# Tuning a minibinder against a pentapeptide repeat protein

The target is a pentapeptide repeat-containing protein from Enterobacterales.

Target sequence: MSAHHLLPVNQWSNTMNLSQLEIILRAHKIWVRSEGQKGKRADLSFMDLRGAPLDNADLTRAIMIGANLQGASLNNTLLCRAFMPFADLSGTTLLNTDFSHAKLMAANLRDADMRTARLEGADLQGAMTGGTRLPDSSTKASLKMVVIEILVIRR

Starting binder: MSRLEKRIVKRVLEKLKDFAKEHGIEDVVEEIVKEIVKEFKEGNPIKILEFLKEKFPDYGLSDNQIKIIAAKIIHGIHEVKEEEEEE

The predicted pose of the binder on its target:
């Protein structure tokens, strides 16, 4: 099987292989460390990242709109200020993941384990949280998540 | 339109250029983007998506294609606001 169906495309069937992901992450790390002067900000929007090994990655301020991260491993991953509305984080492992100030509006967090995640300042408006394990400081997110689930069910 | 709103519209239309051409919506996309920028100043993704679902089903776009339009608009708004905060 060739890697063709794993290509990092931004507009439709966005499949990525591990070496392409590594290139994006290396360029992004440079972008973060240089405060945007060098490298390239990651744009993983709509990419198929199911099961991707993203542990310890620096995705600070990454653009990840609608990224499919189902079952991905994001342990010890920096997602501070990441812009990820509509992202699918269902069933992810998120141990010590830093979502501080991340934009997770309408994200799918069902069955995600976020008990040790940092969510300070995160925007979880409309996120789906059935079966999500949340840290003790998640009251704001819980209210928003409950409202959105009710609306979806009644459709 | 304010200077900020004009900057957002320009950024969003740049992100949508190829998609609009591919799907034959070039004629309508600018006015819809202007309306979104005017009406949804905070860039609320849920409200933007709901608005687009109302406007675009008549143009033969799938739900997924409408989500792509929403994401490009939301991304453009985010980029410009981020730049304004850093200035």
């Amino acid at each position: 099987m060739s890697a063709h169906h794993l290509l990092p495309v931004n507009q439709w069937s966005n499949t990525m292989n591990l070496s392409q992901l590594e290139i994006i992450l290396r360029a992004h790390k440079i972008w973060v460390r240089s405060e945007g002067q060098k490298g390239k900000r990651a744009d993983l929007s709509f990419m198929d990242l199911r099961g991707a090994p993203l542990d310890n990655a620096d995705l600070t301020r990454a653009i990840m709109i609608g990224a499919n991260l189902q079952g991905a491993s994001l342990n010890n991953t920096l997602l501070c200020r990441a812009f990820m509305p509509f992202a699918d984080l269902s069933g992810t492992t998120l141990l010590n993941t830093d979502f501080s100030h991340a934009k997770l509006m309408a994200a799918n967090l069902r069955d995600a384990d976020m008990r040790t995640a940092r969510l300070e300042g995160a925007d979880l408006q409309g996120a789906m949280t059935g079966g999500t394990r949340l840290p003790d400081s998640s009251t704001k997110a819980s209210l928003k998540m409950v409202v959105i689930e009710i609306l979806v069910i009644r459709r | 339109m304010s200077r900020l709103e004009k900057r957002i519209v320009k950024r969003v239309l740049e992100k949508l250029k190829d998609f609009a051409k591919e799907h034959g919506i070039e004629d309508v996309v600018e006015e819809i983007v202007k309306e979104i920028v005017k009406e949804f100043k905070e860039g609320n993704p849920i409200k933007i998506l709901e608005f687009l679902k109302e406007k675009f089903p008549d143009y033969g776009l799938s739900d997924n294609q409408i989500k792509i339009i929403a994401a490009k608009i939301i991304h453009g708004i985010h980029e410009v606001k981020e730049e304004e905060e850093e200035e």

All structures and binding effects described here are computed predictions, not measurements.

## Helix 4 and its salt bridges

The first mutant is p.Ala71Thr/p.Glu82Trp. On binder helix 4, Ala71 rests against target Phe46 and Ile65, while Glu82 forms salt bridges with target Arg41 and Arg61. In this model, the pair appears to leave the binder far worse at binding. No reliable bound arrangement emerges. Crowding by threonine or loss of the acidic side chain could each be responsible.

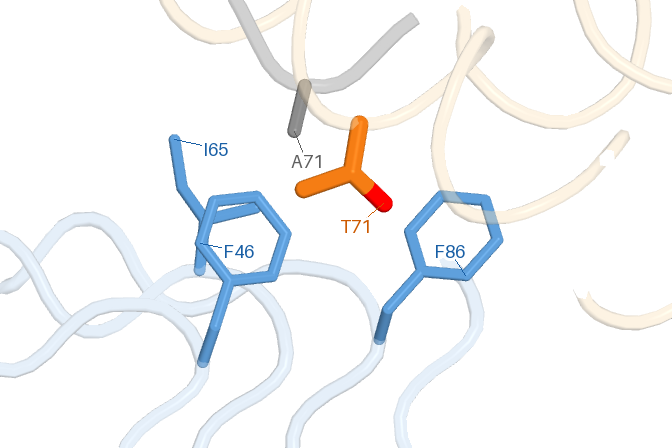
The p.Ala71Thr site, with the old side chain in gray, the new one in orange, and target Phe46, Ile65 and Phe86 in blue. Each close-up shows one of several predicted models, with close polar atoms joined by dashes; the text goes by what most predictions agree on, which may be fewer bonds.

The mutant p.Ala71Arg/p.Glu86Asp changes the same alanine along with binder Glu86, which pairs with target Arg61. If both are introduced, binding is predicted to weaken sharply. The binder finds no convincing placement. Arginine may fit poorly against hydrophobic residues, although the shorter reach of aspartate could also matter.

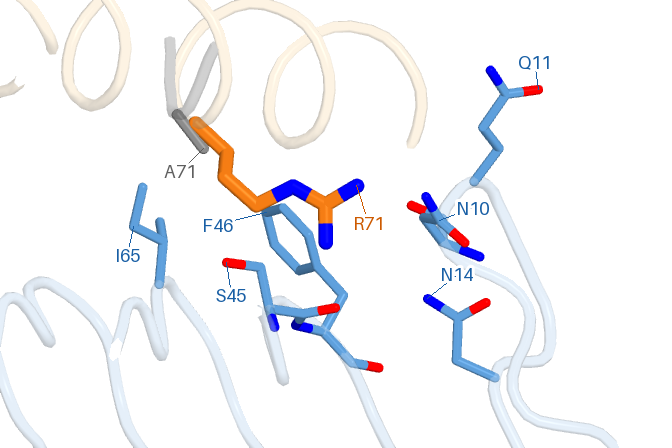
The p.Ala71Arg substitution overlaid on the earlier pose, with target residues including Ser45, Phe46 and Ile65.

## Helices 2 and 3

In p.Val28Asp, the residue replaced is a helix 2 valine with no consistent target contact. The prediction is that this likely leaves complex formation unaffected. Aspartate makes no lasting contact either, and the starting sequence remains the best design so far.

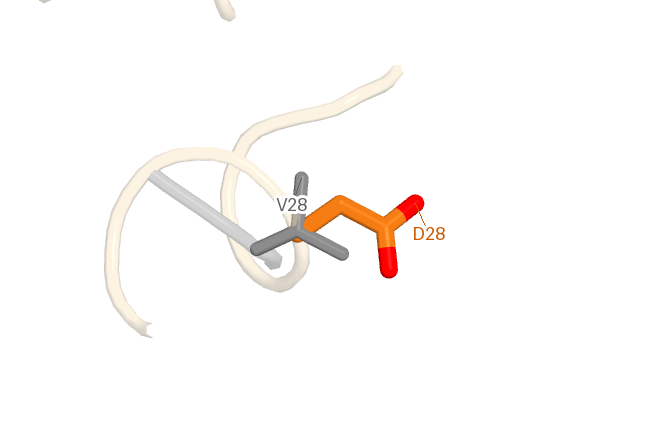
The p.Val28Asp site, with no target residue near enough to show.

Next, p.Pro45Tyr replaces a helix 3 proline nestled against target Pro85, Phe86 and Met105. In this model, it appears to leave the binder worse at binding. The binder shifts, and tyrosine keeps only target Met105. The compact proline ring probably fits this nonpolar patch better than a long aromatic side chain.

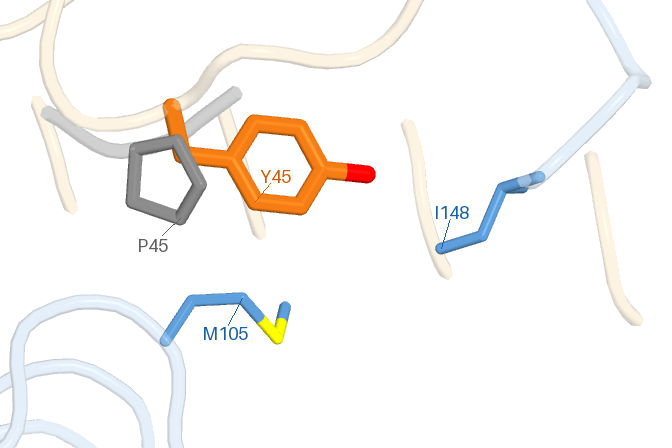
The p.Pro45Tyr site near target Met105 and Ile148, with the old binder overlaid on the new pose.

Also on helix 3, p.Lys53Arg changes a lysine that has no steady partner on the target. If it is introduced, binding is expected to stay about the same. The pose moves, but arginine keeps the same charge and finds no partner either, so lysine stays.

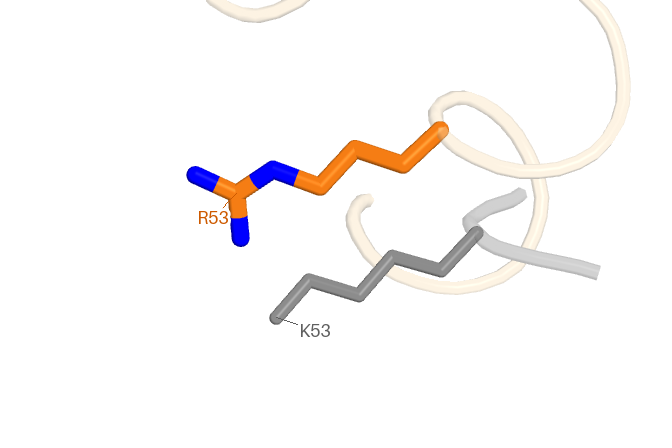
The p.Lys53Arg site, with no target residue within drawing range.

## The middle of helix 4

The substitution p.His75Phe replaces a histidine lying against target Ile63 and Ile65. By prediction, it likely leaves complex formation about unchanged, and it is not kept. In a shifted pose, phenylalanine holds only target Ile63, and binder Ile74 loses target Phe86. One ring seems able to stand in for another at this stage.

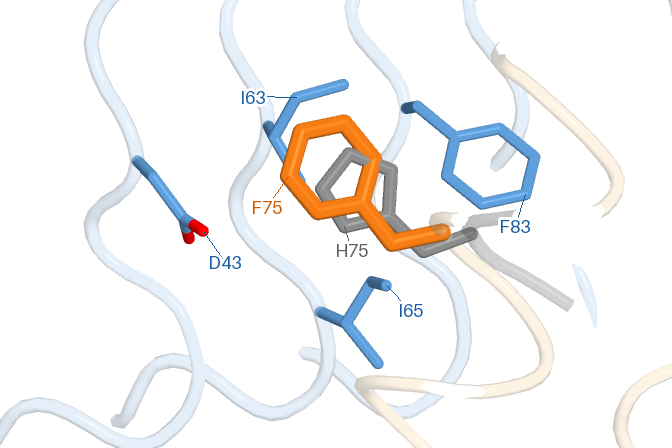
The p.His75Phe site with target Asp43, Ile63, Ile65 and Phe83.

The mutant p.Ile68Glu/p.Ala71Leu alters two residues that touch target Phe46, with the alanine also meeting target Ile65. In this model, it appears to leave the binder much worse at binding. The complex has no dependable geometry. A charge beside the aromatic ring and extra bulk at binder position 71 are both plausible causes.

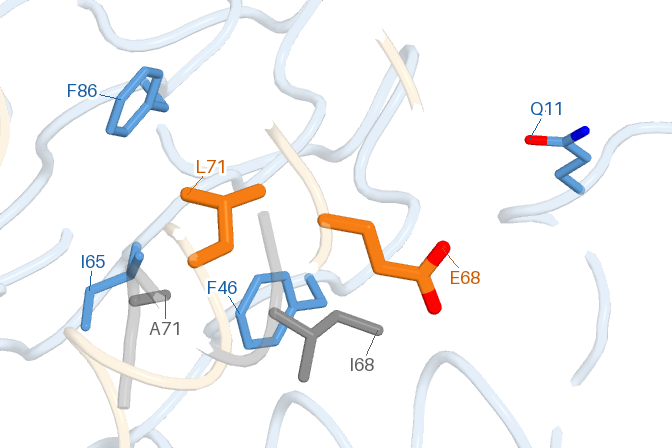
The p.Ile68Glu/p.Ala71Leu sites with target Gln11, Phe46, Ile65 and Phe86.

With p.Val12Ala/p.Ile74Val, two side chains shrink. Binder Val12, on helix 1, has no regular target contact, while Ile74 leans on target Phe83 and Phe86. If the pair is introduced, binding is predicted to improve, making this the best design so far.

Valine keeps target Phe83 as the binder resettles. Binder Ala71 trades target Ile65 for Phe86, binder Lys72 reaches target Phe46, and binder His75 leaves target Ile63 and hydrogen bonds to target Asp43. The salt bridge from binder Glu82 to target Arg61 is lost. The smaller valine may let the helix seat differently, though the helix 1 change could contribute.

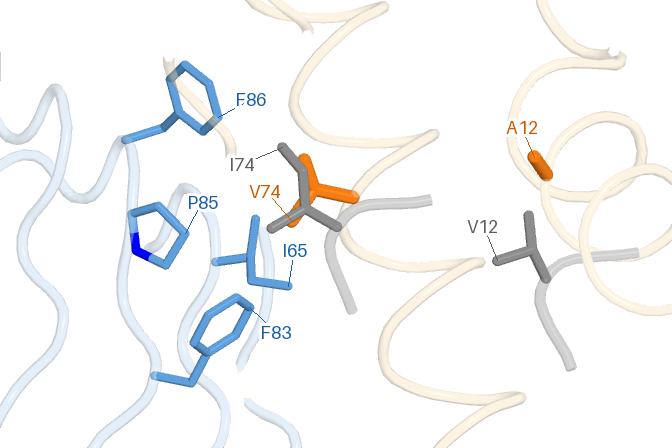
The p.Val12Ala/p.Ile74Val sites with target Ile65, Phe83, Pro85 and Phe86.

## Polar side chains on helix 4

On that background, p.Lys67Arg replaces a lysine that only grazes target Phe86 and Met128. The prediction is that it likely favors complex formation, and it is carried forward. Arginine lies against target Phe86 and hydrogen bonds to the backbone of target Ala106. Its flat guanidinium group probably suits a site offering both an aromatic ring and a backbone acceptor.

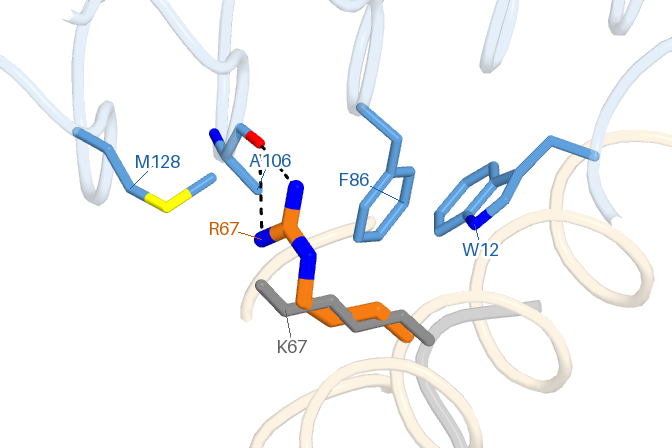
The p.Lys67Arg site with target Trp12, Phe86, Ala106 and Met128.

The substitution p.His75Met changes the histidine that now bonds to target Asp43 and touches target Ser45, Phe46 and Ile65. In this model, it appears to leave the binder far worse at binding. Methionine preserves the packing but loses the hydrogen bond, which suggests that the bond matters. Phenylalanine was tolerated here earlier, but in a design that had no such bond to lose.

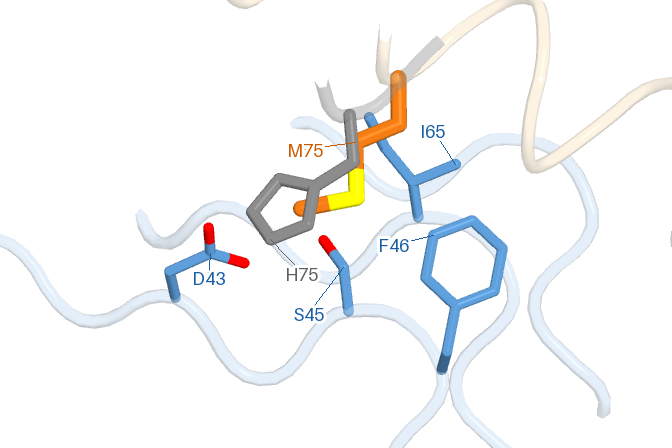
The p.His75Met site with target Asp43, Ser45, Phe46 and Ile65.

## The start of helix 3 and the center of the interface

In p.Ile46Val, the original helix 3 isoleucine contacts target Met105, Ala106 and Gln125. If valine is introduced, binding is expected to improve, and this becomes the best design so far. Valine retains only target Gln125, so the contacts do not explain the gain.

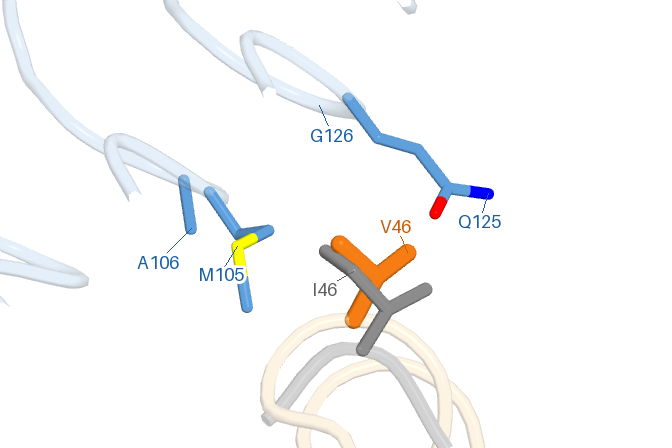
The p.Ile46Val site with target Met105, Ala106, Gln125 and Gly126.

The mutant p.Asn44His/p.Ala71Lys changes a loop asparagine that brushes target Gln125, plus the alanine now set against target Phe46 and Phe86. By prediction, it likely disfavors complex formation strongly. No trustworthy pose results. A long, charged lysine probably sits badly against those rings, but the loop substitution cannot be ruled out.

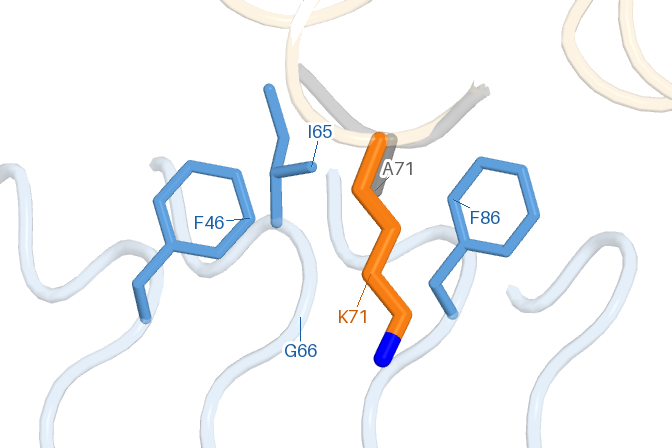
The p.Ala71Lys site with target Phe46, Ile65, Gly66 and Phe86.

## Along helix 4 toward its C-terminal end

Next comes p.Ile68Thr/p.His78Phe. Binder Ile68 by now has no stable target contact, while His78 sits against target Ile63 and Phe83. In this model, the pair appears to leave the binder better at binding, and both are kept.

Phenylalanine has the same partners as histidine, and threonine just skims target Phe46. Binder Arg67 regains a contact with target Phe86 that had lapsed, while binder His75 loses target Ser45. A more hydrophobic ring plausibly suits its nonpolar neighbors, though neither substitution is tested alone.

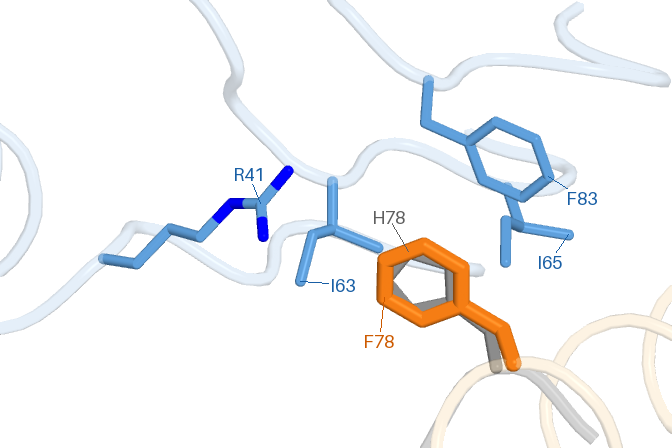
The p.His78Phe site with target Arg41, Ile63, Ile65 and Phe83.

The mutant p.Val74Asn/p.Phe78Ile replaces that new ring and the valine, which currently touches target Phe83 and Phe86. If both are introduced, binding is predicted to weaken greatly. The binder's position becomes uncertain. A polar amide and the loss of a ring may together spoil the hydrophobic cover over target Phe83.

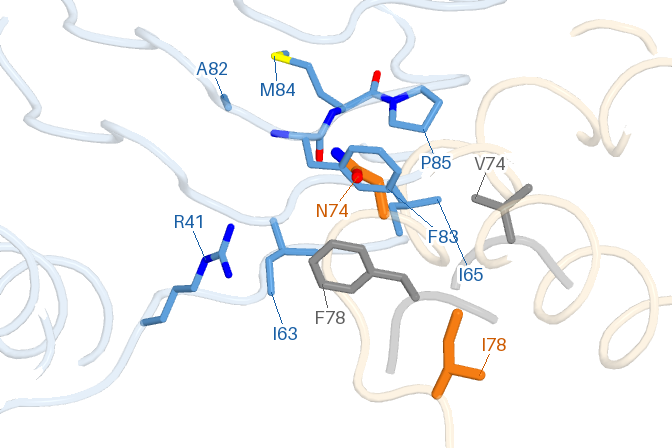
The p.Val74Asn/p.Phe78Ile mutant overlaid on the earlier pose, with target residues including Ile63, Ile65 and Phe83.

In p.Val29Ile/p.Phe78Asp, a helix 2 valine without lasting target contacts changes alongside the ring that meets target Ile63 and Phe83. The prediction is that this likely disfavors complex formation. Isoleucine also has no steady partner, and aspartate keeps only target Phe83. A charge on this nonpolar patch is the likelier cause, although an effect within the binder is possible.

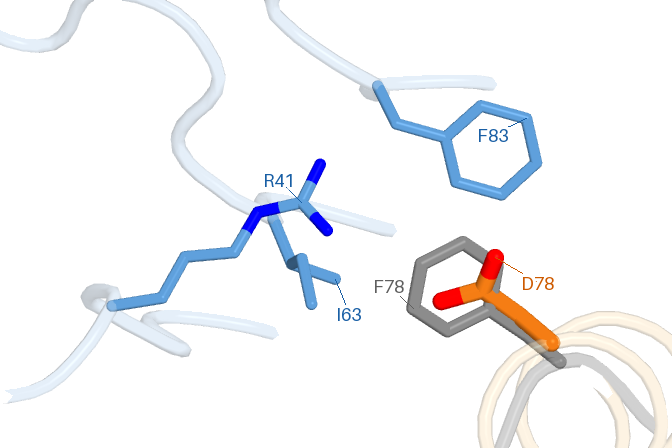
The p.Phe78Asp site with target Arg41, Ile63 and Phe83.

The mutant p.Ala71Leu/p.Glu82Ile alters the alanine against target Phe46 and Phe86 and the glutamate paired with target Arg41. In this model, it appears to leave the binder far worse at binding. Leucine touches both rings, but isoleucine forms no salt bridge and hardly reaches target Ile63.

Binder Phe78 gains target Ile65, yet binder Leu49, Lys72 and His75 lose their respective links to target Phe46's neighbor across the patch, Phe86, to Phe46 itself and to Asp43. Leucine may wedge the surfaces apart, compounding the lost charge pair.

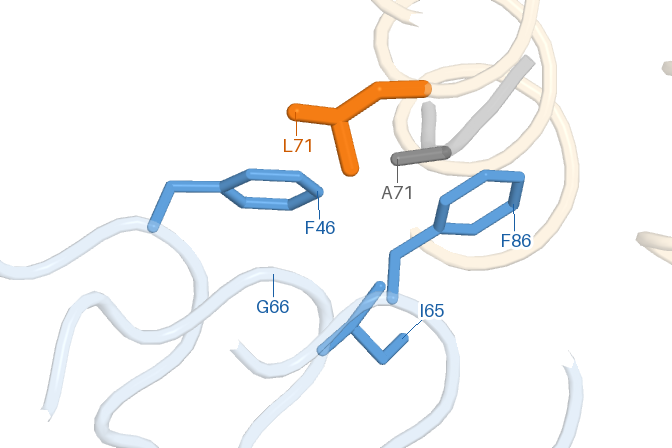
The p.Ala71Leu site with target Phe46, Ile65, Gly66 and Phe86.

## Around target Phe86

The substitution p.Leu49Val shortens a helix 3 leucine that rests on target Phe86. If it is introduced, binding is expected to weaken. Valine still touches the ring, so the contacts give no clear reason, though its shorter reach may loosen the fit.

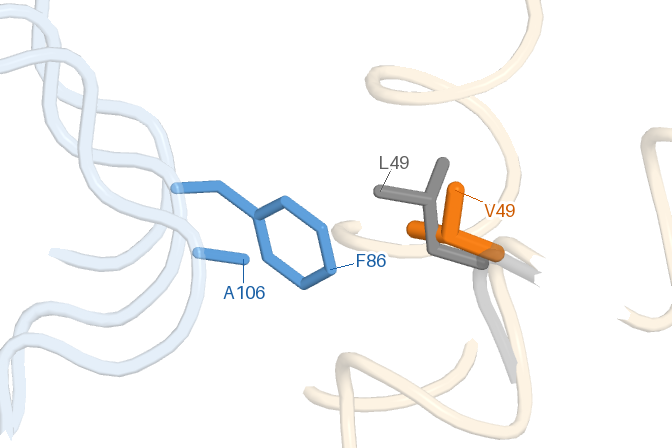
The p.Leu49Val site with target Phe86 and Ala106.

In p.Pro45Phe/p.Arg67Phe, the proline contacts target Pro85, Phe86 and Met105, while the arginine touches target Phe86 and Met128 and bonds to the target Ala106 backbone. By prediction, the pair likely disfavors complex formation severely. No well-defined complex emerges. Phenylalanine cannot supply arginine's hydrogen bond and, like tyrosine, may be too large for the proline's site.

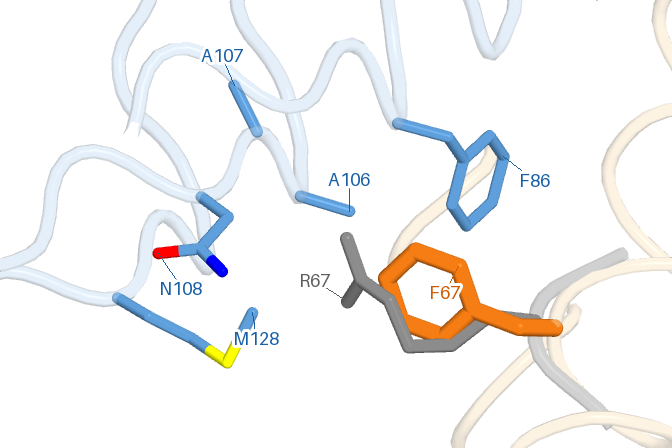
The p.Arg67Phe substitution overlaid on the earlier pose, with target residues including Phe86, Ala106 and Met128.

## The whole interface

The best design overall carries p.Val12Ala/p.Ile46Val/p.Lys67Arg/p.Ile68Thr/p.Ile74Val/p.His78Phe. It is predicted to bind far better than the start, with a confidently modelled interface.

Final binder: MSRLEKRIVKRALEKLKDFAKEHGIEDVVEEIVKEIVKEFKEGNPVKILEFLKEKFPDYGLSDNQIRTIAAKIVHGIFEVKEEEEEE

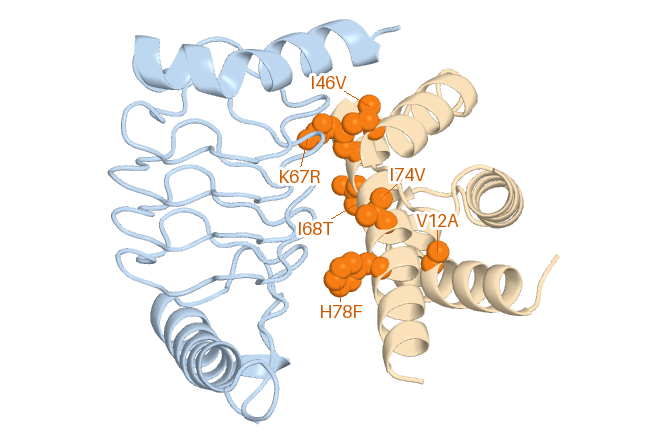
The final complex, with the target in pale blue, the binder in pale orange and the side chains that differ from the start as orange spheres.

The predictions favor a closely fitted nonpolar face over target Phe46, Ile63, Phe83 and Phe86. On binder helix 3, that means compact Pro45, valine at 46 and leucine at 49. On helix 4, it means small Ala71, modestly sized Val74 and aromatic Phe78, although the evidence for these three comes from paired substitutions.

Around that face, the predictions favor specific polar partners: binder Arg67 for the target Ala106 backbone, binder His75 for target Asp43 and, less certainly, binder Glu82 for target Arg41. They argue against aromatic bulk at binder position 45, a polar residue at 74, a negative charge at 78 and losing the hydrogen bond at 75. Most consistently, they favor keeping binder position 71 small, since every mutant that enlarges it is predicted to bind far worse.